# Optimizing an Fv against a bacterial SPOR domain, mutation by mutation

The target is a SPOR domain-containing protein from Bacteria; SPOR domains are best known for binding the peptidoglycan of the cell wall. The binder is an antibody Fv with a heavy chain (HC) and a light chain (LC), each numbered sequentially along the chain shown.

Target: MPDAVKSRYVIQLERPGERVDMEFVRALLGGTGVELDAEYGPVPVNPGLGRFVVRGFASPEARALAERIPGIKFFADARQQPVD

The modelled site combines strand residues (including Gln12, Glu14, Val45, Asn46, Arg51, Lys73 and Phe75), helical residues (Pro47 to Leu49, and Glu67) and loop residues (Pro16, Pro70, Gly71). It therefore offers greasy patches, two basic side chains and exposed backbone.

Starting design: VH: EVQLVESGGGVVQPGRSLRLSCAASGFTFSKYASHWVRQAPGRGLEWVAVISLLGGETHYVDSVKGRFTISRDNSKNTLYLQMNSLRAEDTAVYFCASESDEYPNTIGYWGQGTLVTVSS VL: DIQMTQSPSSLSASVGDRVTITCRASQSIGFWLNWYQQKPGKAPNLLIFAASDLLSGVPSRFSGSGSGTEFTLTISSLQPEDFAAYYCLQQYSSPATFGQGTRLEIK

In silico complex, binder last:
């Protein structure tokens, strides 16, 4: 069985009126196959818009499933950990 | 090709109203927050308002609160700015802007702007 | 509200010069600072997002640095087409706020 290729992403959530903590994010993205970085976030980016970011790894399939959820967007992780 | 095209600018007297529209194309408008930014003649940029992608959250610069209303119709790919009780200091070019589909938390796409002149 | 203080307000320089523009935030904004260029009569164009990340297609002579409260935009070898106004923008907190701008003039 071929292994799924996973890439690292910044995952932006825009969920106005929601209390966005990591428990909320895990529940929201549960079942998509996204692997969340438990040590990162949710980081407020524009909390007045209900906007937060987390980081994680996802195959193209997991990304596509997650992006169907309202307010979820994936971006390349330009602020990745030091190259190692 | 991403396009944002503003319309509805013009010359109006103080105390009157204007409604600006912005037609979006070339990207999935409903997936991104949208902004209005204005620039008085010879002056710097001033952020005016933002609306979330589904329209559930709005924020304004203090000088327009209670007078301006940002809204969107995702079925028409259109952003609006209702400007009531206009004042001379609202005279500016108004830019429609959208957040980028490539870079997080950035205003990445801009229209050409529409001029609003408020004078007696 | 977060105030952005941009300096200098205007700057004259020659082709080939190195120029630096600074923005200071009234409180920490992490790295959520964007830089825009605006040529006369045109809409602004994004140059740099997240303090230091250059947009595709922006010349490599442009660079950004900083985090927290202090940020810089540097043009390493000024070209005639770089005559423009430059603005920083914080989008960490609503209302978003621009710096007052820097008008860059070529001598």
């Amino acid at each position: 069985m071929p292994d799924a290729v996973k890439s690292r992403y910044v995952i932006q959530l825009e969920r106005p009126g929601e209390r966005v903590d990591m428990e909320f994010v895990r529940a929201l993205l549960g079942g998509t196959g996204v692997e969340l970085d438990a040590e990162y976030g949710p980081v407020p980016v524009n909390p007045g818009l209900g906007r937060f970011v987390v980081r994680g790894f996802a195959s193209p399939e997991a990304r596509a499933l997650a992006e169907r959820i309202p307010g979820i967007k994936f971006f390349a992780d330009a602020r990745q950990q030091p190259v190692d | 090709e991403v396009q944002l095209v503003e319309s509805g600018g013009g010359v109006v007297q103080p105390g009157r109203s204007l409604r600006l529209s912005c037609a979006a194309s070339g990207f999935t408008f409903s997936k991104y927050a949208s902004h209005w930014v204005r620039q008085a003649p010879g002056r710097g940029l001033e952020w005016v308002a933002v609306i979330s992608l589904l329209g559930g959250e709005t924020h304004y610069v203090d000088s327009v609160k209670g007078r301006f209303t940002i809204s969107r119709d995702n079925s028409k790919n259109t952003l609006y700015l209702q400007m009531n009780s206009l004042r001379a200091e609202d005279t500016a070019v108004y830019f429609c802007a959208s957040e980028s589909d490539e870079y997080p938390n950035t205003i990445g796409y801009w229209g050409q702007g529409t001029l609003v002149t408020v004078s007696s | 509200d977060i105030q952005m203080t941009q300096s200098p307000s205007s700057l004259s320089a020659s082709v080939g010069d190195r120029v630096t523009i600074t923005c200071r935030a009234s409180q920490s904004i992490g790295f959520w600072l964007n830089w825009y260029q605006q040529k006369p009569g045109k809409a602004p164009n994004l140059l740099i997002f997240a303090a230091s990340d250059l947009l595709s297609g922006v010349p490599s002579r442009f660079s950004g640095s900083g985090s927290g409260t202090e940020f810089t935009l540097t043009i390493s070898s000024l070209q005639p087409e770089d005559f423009a106004a430059y603005y920083c923008l914080q989008q960490y907190s609503s209302p978003a706020t621009f710096g007052q701008g820097t008008r860059l003039e070529i001598k």

Structures and binding outcomes alike are computed here; nothing has been measured in a laboratory. Each trial is compared with the current lead, which at first is the starting design.

## Trial 1: HC Asp101→Glu / LC Ser94→Gly

HC Asp101, in CDR-H3, only grazes target Phe75. LC Ser94, in CDR-L3, hydrogen-bonds to target Asn46. As a result of HC Asp101→Glu / LC Ser94→Gly, predicted affinity decreases, and the current lead stays. The variant's modelled interface is too uncertain to read contacts from. One likely factor is that glycine has no side chain to replace serine's polar group, but the trial can't separate the two mutations.

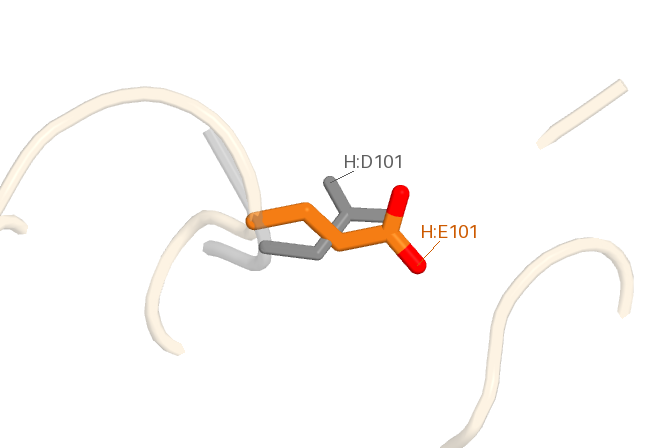
Close-up of HC Asp101→Glu, with the old side chain gray and the new one orange; target residues are drawn in blue in this series, but none is close enough here. The close-ups each come from a single predicted structure, whose polar contacts are dashed; the text goes by what most predictions agree on, which may be fewer bonds.

## Trial 2: HC Leu54→Val / HC Glu57→Thr / LC Tyr92→Phe

In CDR-H2, HC Leu54 brushes target Pro70, while HC Glu57 sits against Pro16 and Leu49. In CDR-L3, LC Tyr92 rests on Val45. Logged as mutant against current lead, the prediction reads: better. All three mutations carry forward. Val54 makes light contacts from Glu14 to Gly71, Thr57 keeps Leu49, and Phe92 now covers both Pro44 and Val45, with a backbone-to-backbone hydrogen bond to Asn46. Phenylalanine probably suits that greasy patch, though the gain belongs to the set.

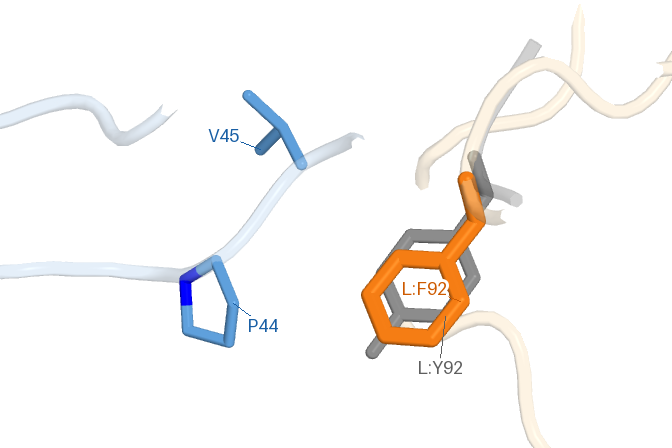
Close-up of LC Tyr92→Phe with target residues Pro44 and Val45.

## Trial 3: HC Tyr103→His / LC Asp53→Phe

HC Tyr103, in CDR-H3, makes slight contact with target Phe75. LC Asp53, in CDR-L2, forms a salt bridge with Arg79. The HC Tyr103→His / LC Asp53→Phe variant shows essentially unchanged predicted binding, so the current lead stays. His103 still just touches Phe75, and Phe53 gives up the salt bridge for a glancing contact with Ala78. The Arg79 bridge is probably worth little, perhaps because it lies at the edge of the interface.

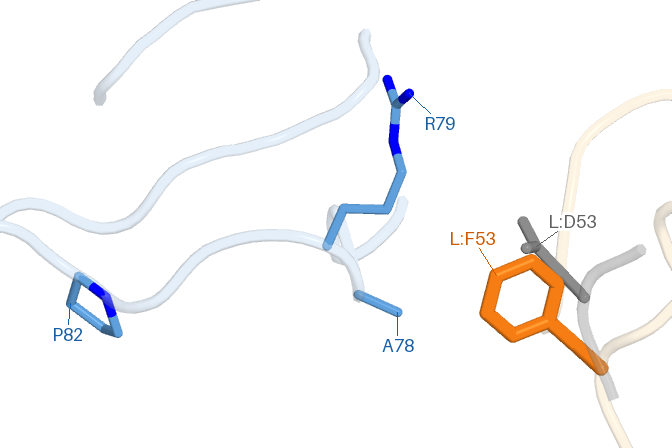
Close-up of LC Asp53→Phe with target residues Ala78, Arg79 and Pro82.

## Trial 4: LC Ala50→Gln

LC Ala50, in CDR-L2, has only slight contact with target Arg79. Taken on its own, LC Ala50→Gln appears to be binding-neutral in the prediction, and the current lead stays. Gln50 does hydrogen-bond to Arg79, but through its backbone, so the longer polar side chain likely adds little.

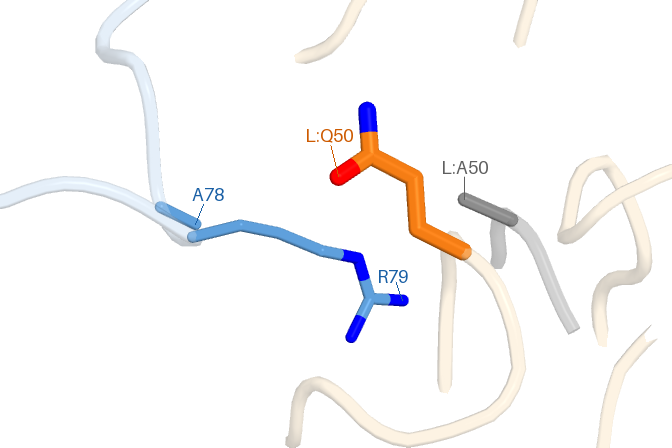
Close-up of LC Ala50→Gln with target residues Ala78 and Arg79.

## Trial 5: HC Asn105→Trp / LC Asp53→Val / LC Ser93→His

HC Asn105, in CDR-H3, is a hub: its backbone hydrogen-bonds to target Gln12, and its side chain to Arg51 and the backbone of Val45. LC Asp53 bridges to Arg79, and LC Ser93, in CDR-L3, grazes Asn46. Relative to the current lead, this set is likely strongly detrimental to binding the target, so it is dropped. No reliable contacts can be read for the variant. Tryptophan is bulky and can't reproduce asparagine's compact polar group, which may be the main problem, though three mutations changed together.

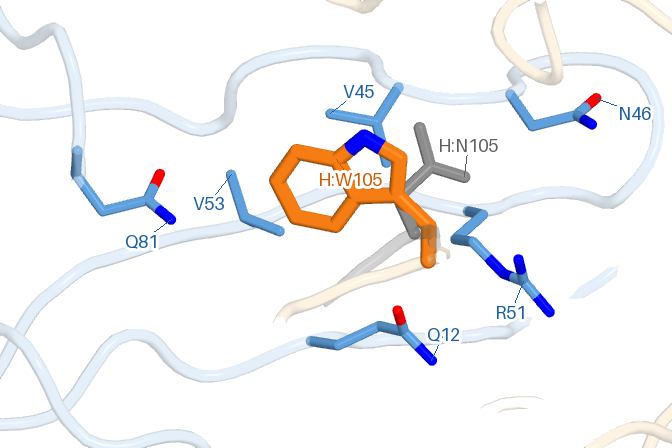
Close-up of HC Asn105→Trp with target residues Gln12, Val45, Asn46, Arg51, Val53 and Gln81.

## Trial 6: HC Ser52→Gly

HC Ser52, in CDR-H2, lightly touches target Glu14 and Leu49. Record for HC Ser52→Gly. Predicted outcome: gain of affinity. As the only mutation here, it earns the credit and joins the current lead. Gly52 grazes the same two residues, so the contacts don't explain the gain.

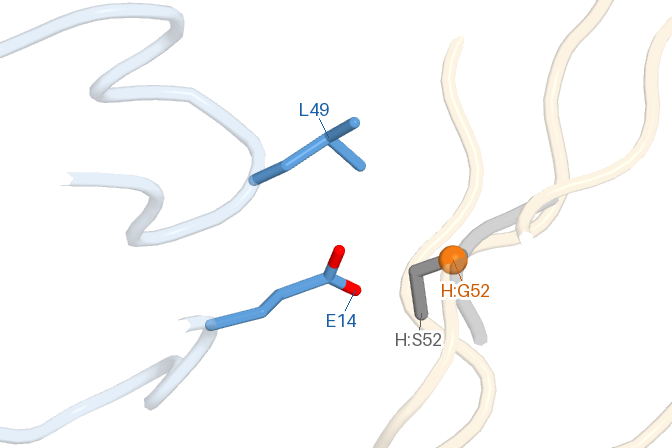
Close-up of HC Ser52→Gly with target residues Glu14 and Leu49.

## Trial 7: LC Gln91→Leu

LC Gln91, in CDR-L3, lightly touches target Val45 and Asn46. As a result of LC Gln91→Leu, predicted affinity holds, and the current lead stays. Leu91 keeps only the slight Asn46 contact, and the backbone hydrogen bond from HC Asn105 to Gln12 disappears. The side chain at LC 91 probably contributes little here.

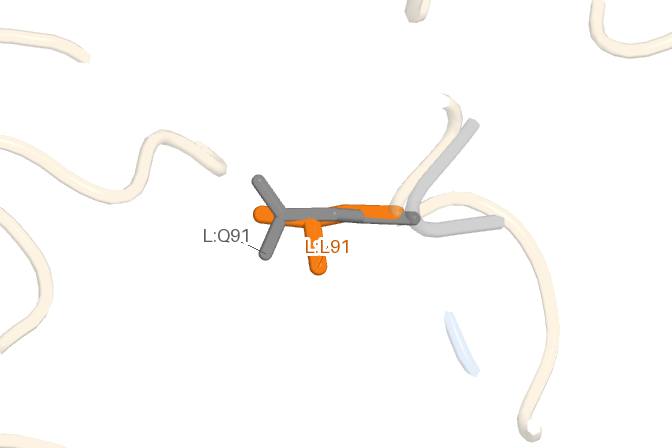
Close-up of LC Gln91→Leu, with no target residue close enough to be drawn.

## Trial 8: HC Tyr32→Asn / LC Ser94→Glu

HC Tyr32, in CDR-H1, lies against target Lys73, and LC Ser94 hydrogen-bonds to Asn46. Logged as mutant against current lead, the prediction reads: better. Both mutations carry forward. Asn32 hydrogen-bonds to Lys73, while Glu94 keeps the Asn46 bond and covers more of that residue. HC Lys31 also gains a hydrogen bond to the backbone of Glu67. Polar side chains plausibly suit these polar neighbors, but the two mutations aren't separated.

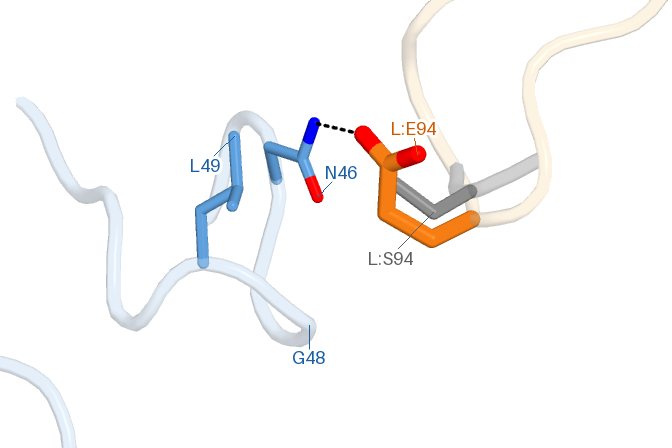
Close-up of LC Ser94→Glu with target residues Asn46, Gly48 and Leu49.

## Trial 9: HC Glu99→Lys / HC Ser100→Lys / LC Phe31→Tyr

HC Glu99, in CDR-H3, forms a salt bridge with target Arg51. Its neighbor HC Ser100 brushes Lys73 and Phe75, and LC Phe31, in CDR-L1, brushes Arg79. This triple variant shows much reduced predicted binding to the target, and the current lead stays. Its contacts can't be read with confidence. The likeliest reason is charge: lysines here would face Arg51 and Lys73, like against like.

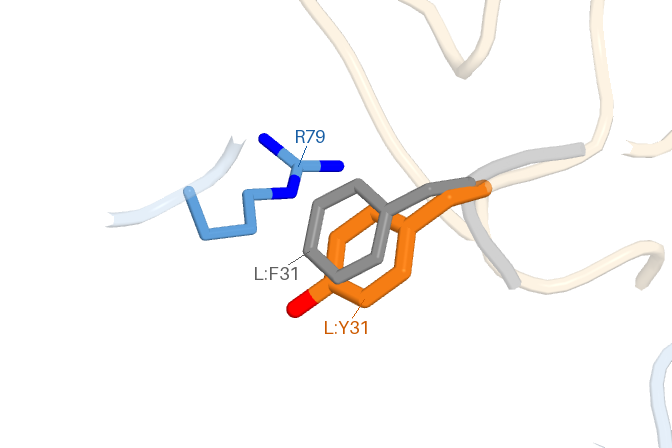
Close-up of LC Phe31→Tyr with target residue Arg79, the variant laid onto the earlier design's pose.

## Trial 10: HC Asn32→Gln / LC Ser52→Asp

HC Asn32 hydrogen-bonds to target Lys73, and LC Ser52, in CDR-L2, has slight contact with Arg79. Taken together, the two mutations appear to be binding-neutral in the prediction, and the current lead stays. Gln32 keeps the Lys73 bond, as expected of the same amide group on a longer chain. Asp52 adds a salt bridge with Arg79, yet no net gain is predicted.

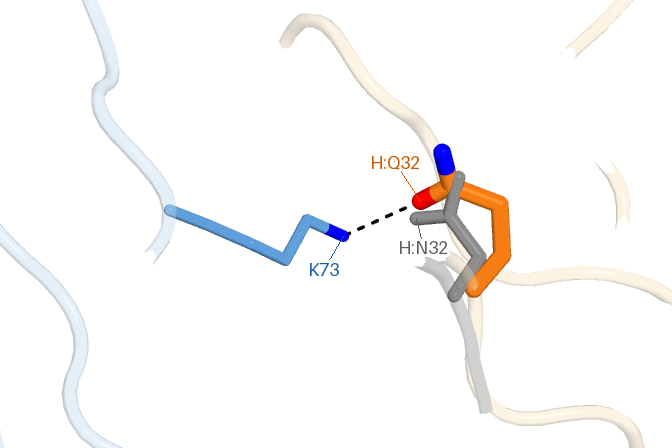
Close-up of HC Asn32→Gln with target residue Lys73.

## Trial 11: HC Gly52→Ala / HC Val54→Tyr / LC Leu54→Val

In CDR-H2, HC Gly52 grazes target Glu14 and Leu49, and HC Val54 sits against Pro16 and Pro70. LC Leu54, in CDR-L2, has no steady target contact. Relative to the current lead, this set is likely detrimental to binding the target, so it is dropped. Tyr54 actually spreads over more of the target, from Glu14 to Gly71. However, HC Val50 and Thr57 lose Leu49, and HC Lys31 loses Glu67. Tyrosine's bulk may cost more nearby than it gains.

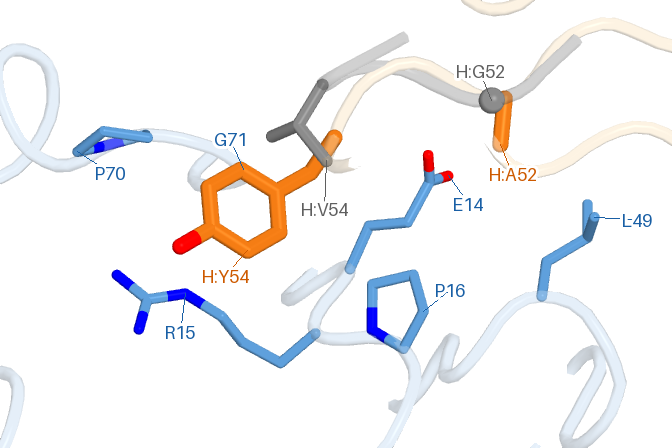
Close-up of HC Gly52→Ala and HC Val54→Tyr with target residues Glu14, Arg15, Pro16, Leu49, Pro70 and Gly71.

## Trial 12: HC Glu99→Thr / HC Asp101→Asn / HC Tyr103→Asp

All three sit in CDR-H3. HC Glu99 bridges to target Arg51, HC Asp101 now bridges to Lys73, and HC Tyr103 lightly touches Phe75. Record for this triple mutation. Predicted outcome: large loss of affinity. The current lead stays. The variant's contacts are too uncertain to interpret, but threonine and asparagine both lack the negative charge that a salt bridge needs, which probably matters.

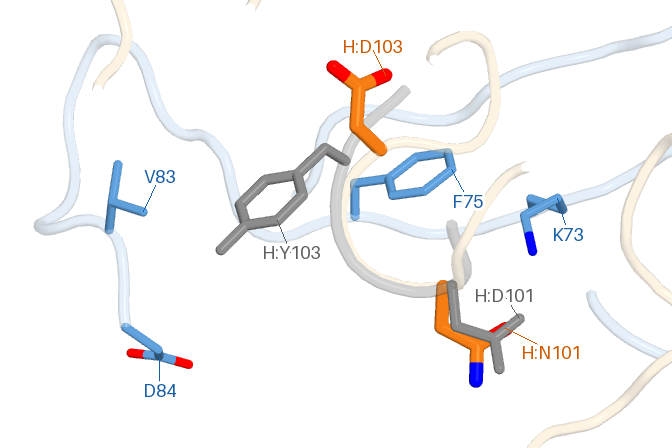
Close-up of HC Asp101→Asn and HC Tyr103→Asp with target residues Lys73, Phe75, Val83 and Asp84, the variant laid onto the earlier design's pose.

## Trial 13: HC Leu53→Val / HC Glu102→Asp

HC Leu53, in CDR-H2, hydrogen-bonds to target Glu14 through its backbone and rests on Glu14 and Lys73. HC Glu102, in CDR-H3, grazes Phe75. As a result of HC Leu53→Val / HC Glu102→Asp, predicted affinity holds, and the current lead stays. Val53 keeps the backbone bond but loses Lys73, probably because it is shorter. Asp102 still grazes Phe75.

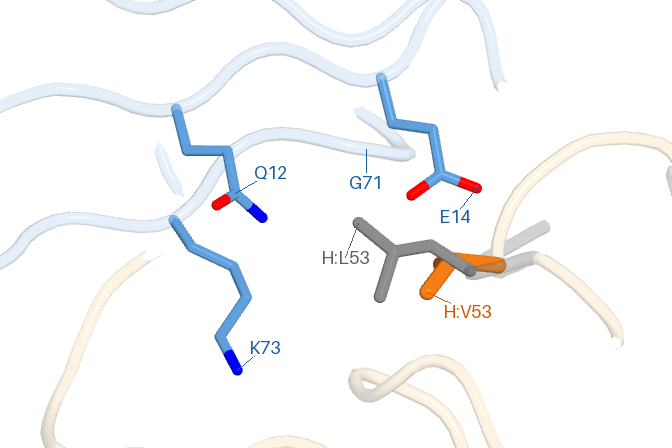
Close-up of HC Leu53→Val with target residues Gln12, Glu14, Gly71 and Lys73.

## Trial 14: HC Leu53→Val / HC Tyr103→His / LC Gly30→Asn

HC Leu53 has the same Glu14 and Lys73 contacts as before, and HC Tyr103 grazes target Phe75. LC Gly30, in CDR-L1, has no steady contact. Logged as mutant against current lead, the prediction reads: better. All three mutations carry forward. Val53 keeps Glu14, His103 still grazes Phe75, and Asn30 touches nothing steadily. Elsewhere, HC Asn105 gains a hydrogen bond to Asn46 but loses one to the backbone of Val45. These mixed changes don't explain the gain.

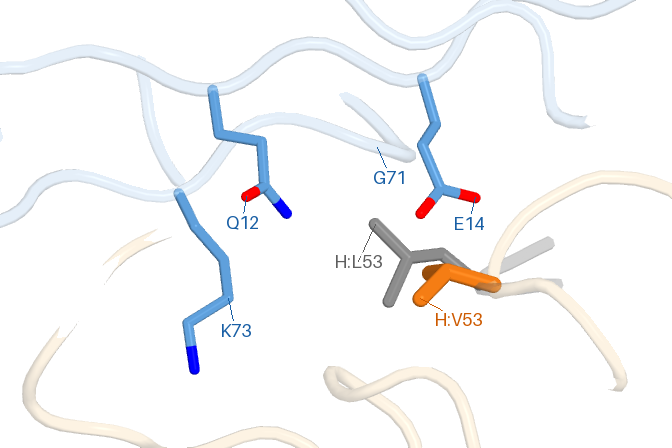
Close-up of HC Leu53→Val with target residues Gln12, Glu14, Gly71 and Lys73.

## Trial 15: HC Ala33→Gly / HC Glu99→Asp

HC Ala33, in CDR-H1, lightly touches target Glu14 and Arg51, and HC Glu99 bridges to Arg51. The HC Ala33→Gly / HC Glu99→Asp variant shows improved predicted binding to the target, and both mutations carry forward. Gly33 still brushes Arg51, and Asp99 keeps the salt bridge, as its negative charge allows. HC Val54 gains a backbone hydrogen bond to Glu14, though LC Phe92 loses its backbone bond to Asn46. Which mutation helps is unresolved.

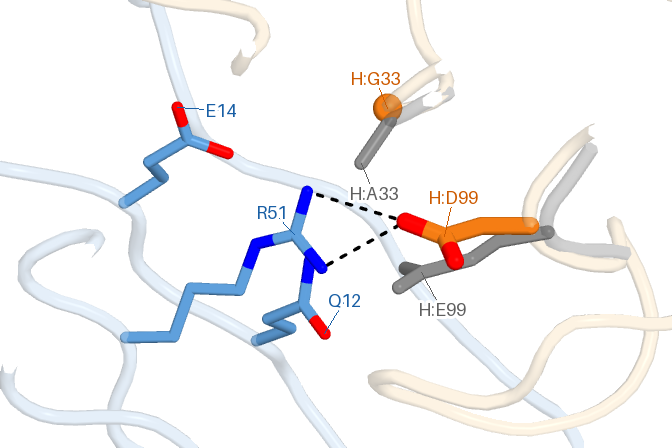
Close-up of HC Ala33→Gly and HC Glu99→Asp with target residues Gln12, Glu14 and Arg51.

## The final design

The variant from Trial 15 is the overall best, predicted to bind far better than the starting design.

Final design: VH: EVQLVESGGGVVQPGRSLRLSCAASGFTFSKNGSHWVRQAPGRGLEWVAVIGVVGGTTHYVDSVKGRFTISRDNSKNTLYLQMNSLRAEDTAVYFCASDSDEHPNTIGYWGQGTLVTVSS VL: DIQMTQSPSSLSASVGDRVTITCRASQSINFWLNWYQQKPGKAPNLLIFAASDLLSGVPSRFSGSGSGTEFTLTISSLQPEDFAAYYCLQQFSEPATFGQGTRLEIK

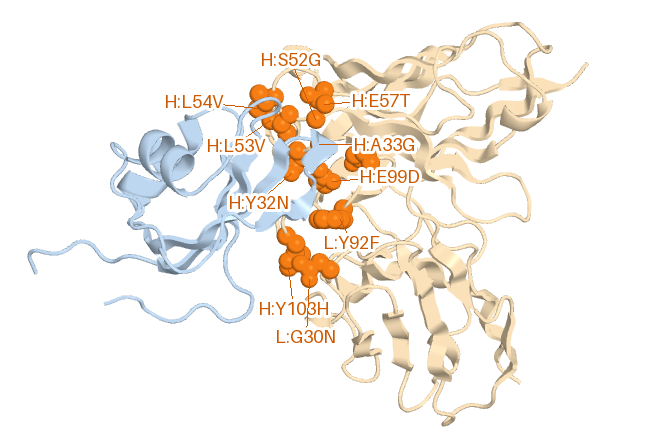
The whole final complex, with the target pale blue, the binder pale orange, and the side chains that differ from the start shown as orange spheres.

## What this target wants from a binder

The predictions favor an acidic residue at HC 99, facing Arg51: Glu and Asp both keep the salt bridge, while the sets carrying Lys or Thr fare far worse. They also favor Asp at HC 101, near Lys73. Glu and Asn there both appear in losing sets, so charge alone may not be enough. Keep Asn at HC 105, where a compact polar side chain reaches Arg51 and nearby backbone.

In CDR-H2, Gly at HC 52 is the one gain isolated to a single mutation. Small greasy residues suit HC 53 and 54, and Thr at HC 57 still covers Leu49. At HC 32, Asn and Gln both satisfy Lys73.

On the light chain, Phe at LC 92 fits Pro44 and Val45, and Glu at LC 94 fits Asn46, though both arrived alongside other mutations. LC 91 tolerates Leu.

Avoid adding positive charge near Arg51 and Lys73, and be wary of bulk at HC 54 and HC 105. Don't spend much effort on Arg79: contacts gained or lost there barely move the prediction.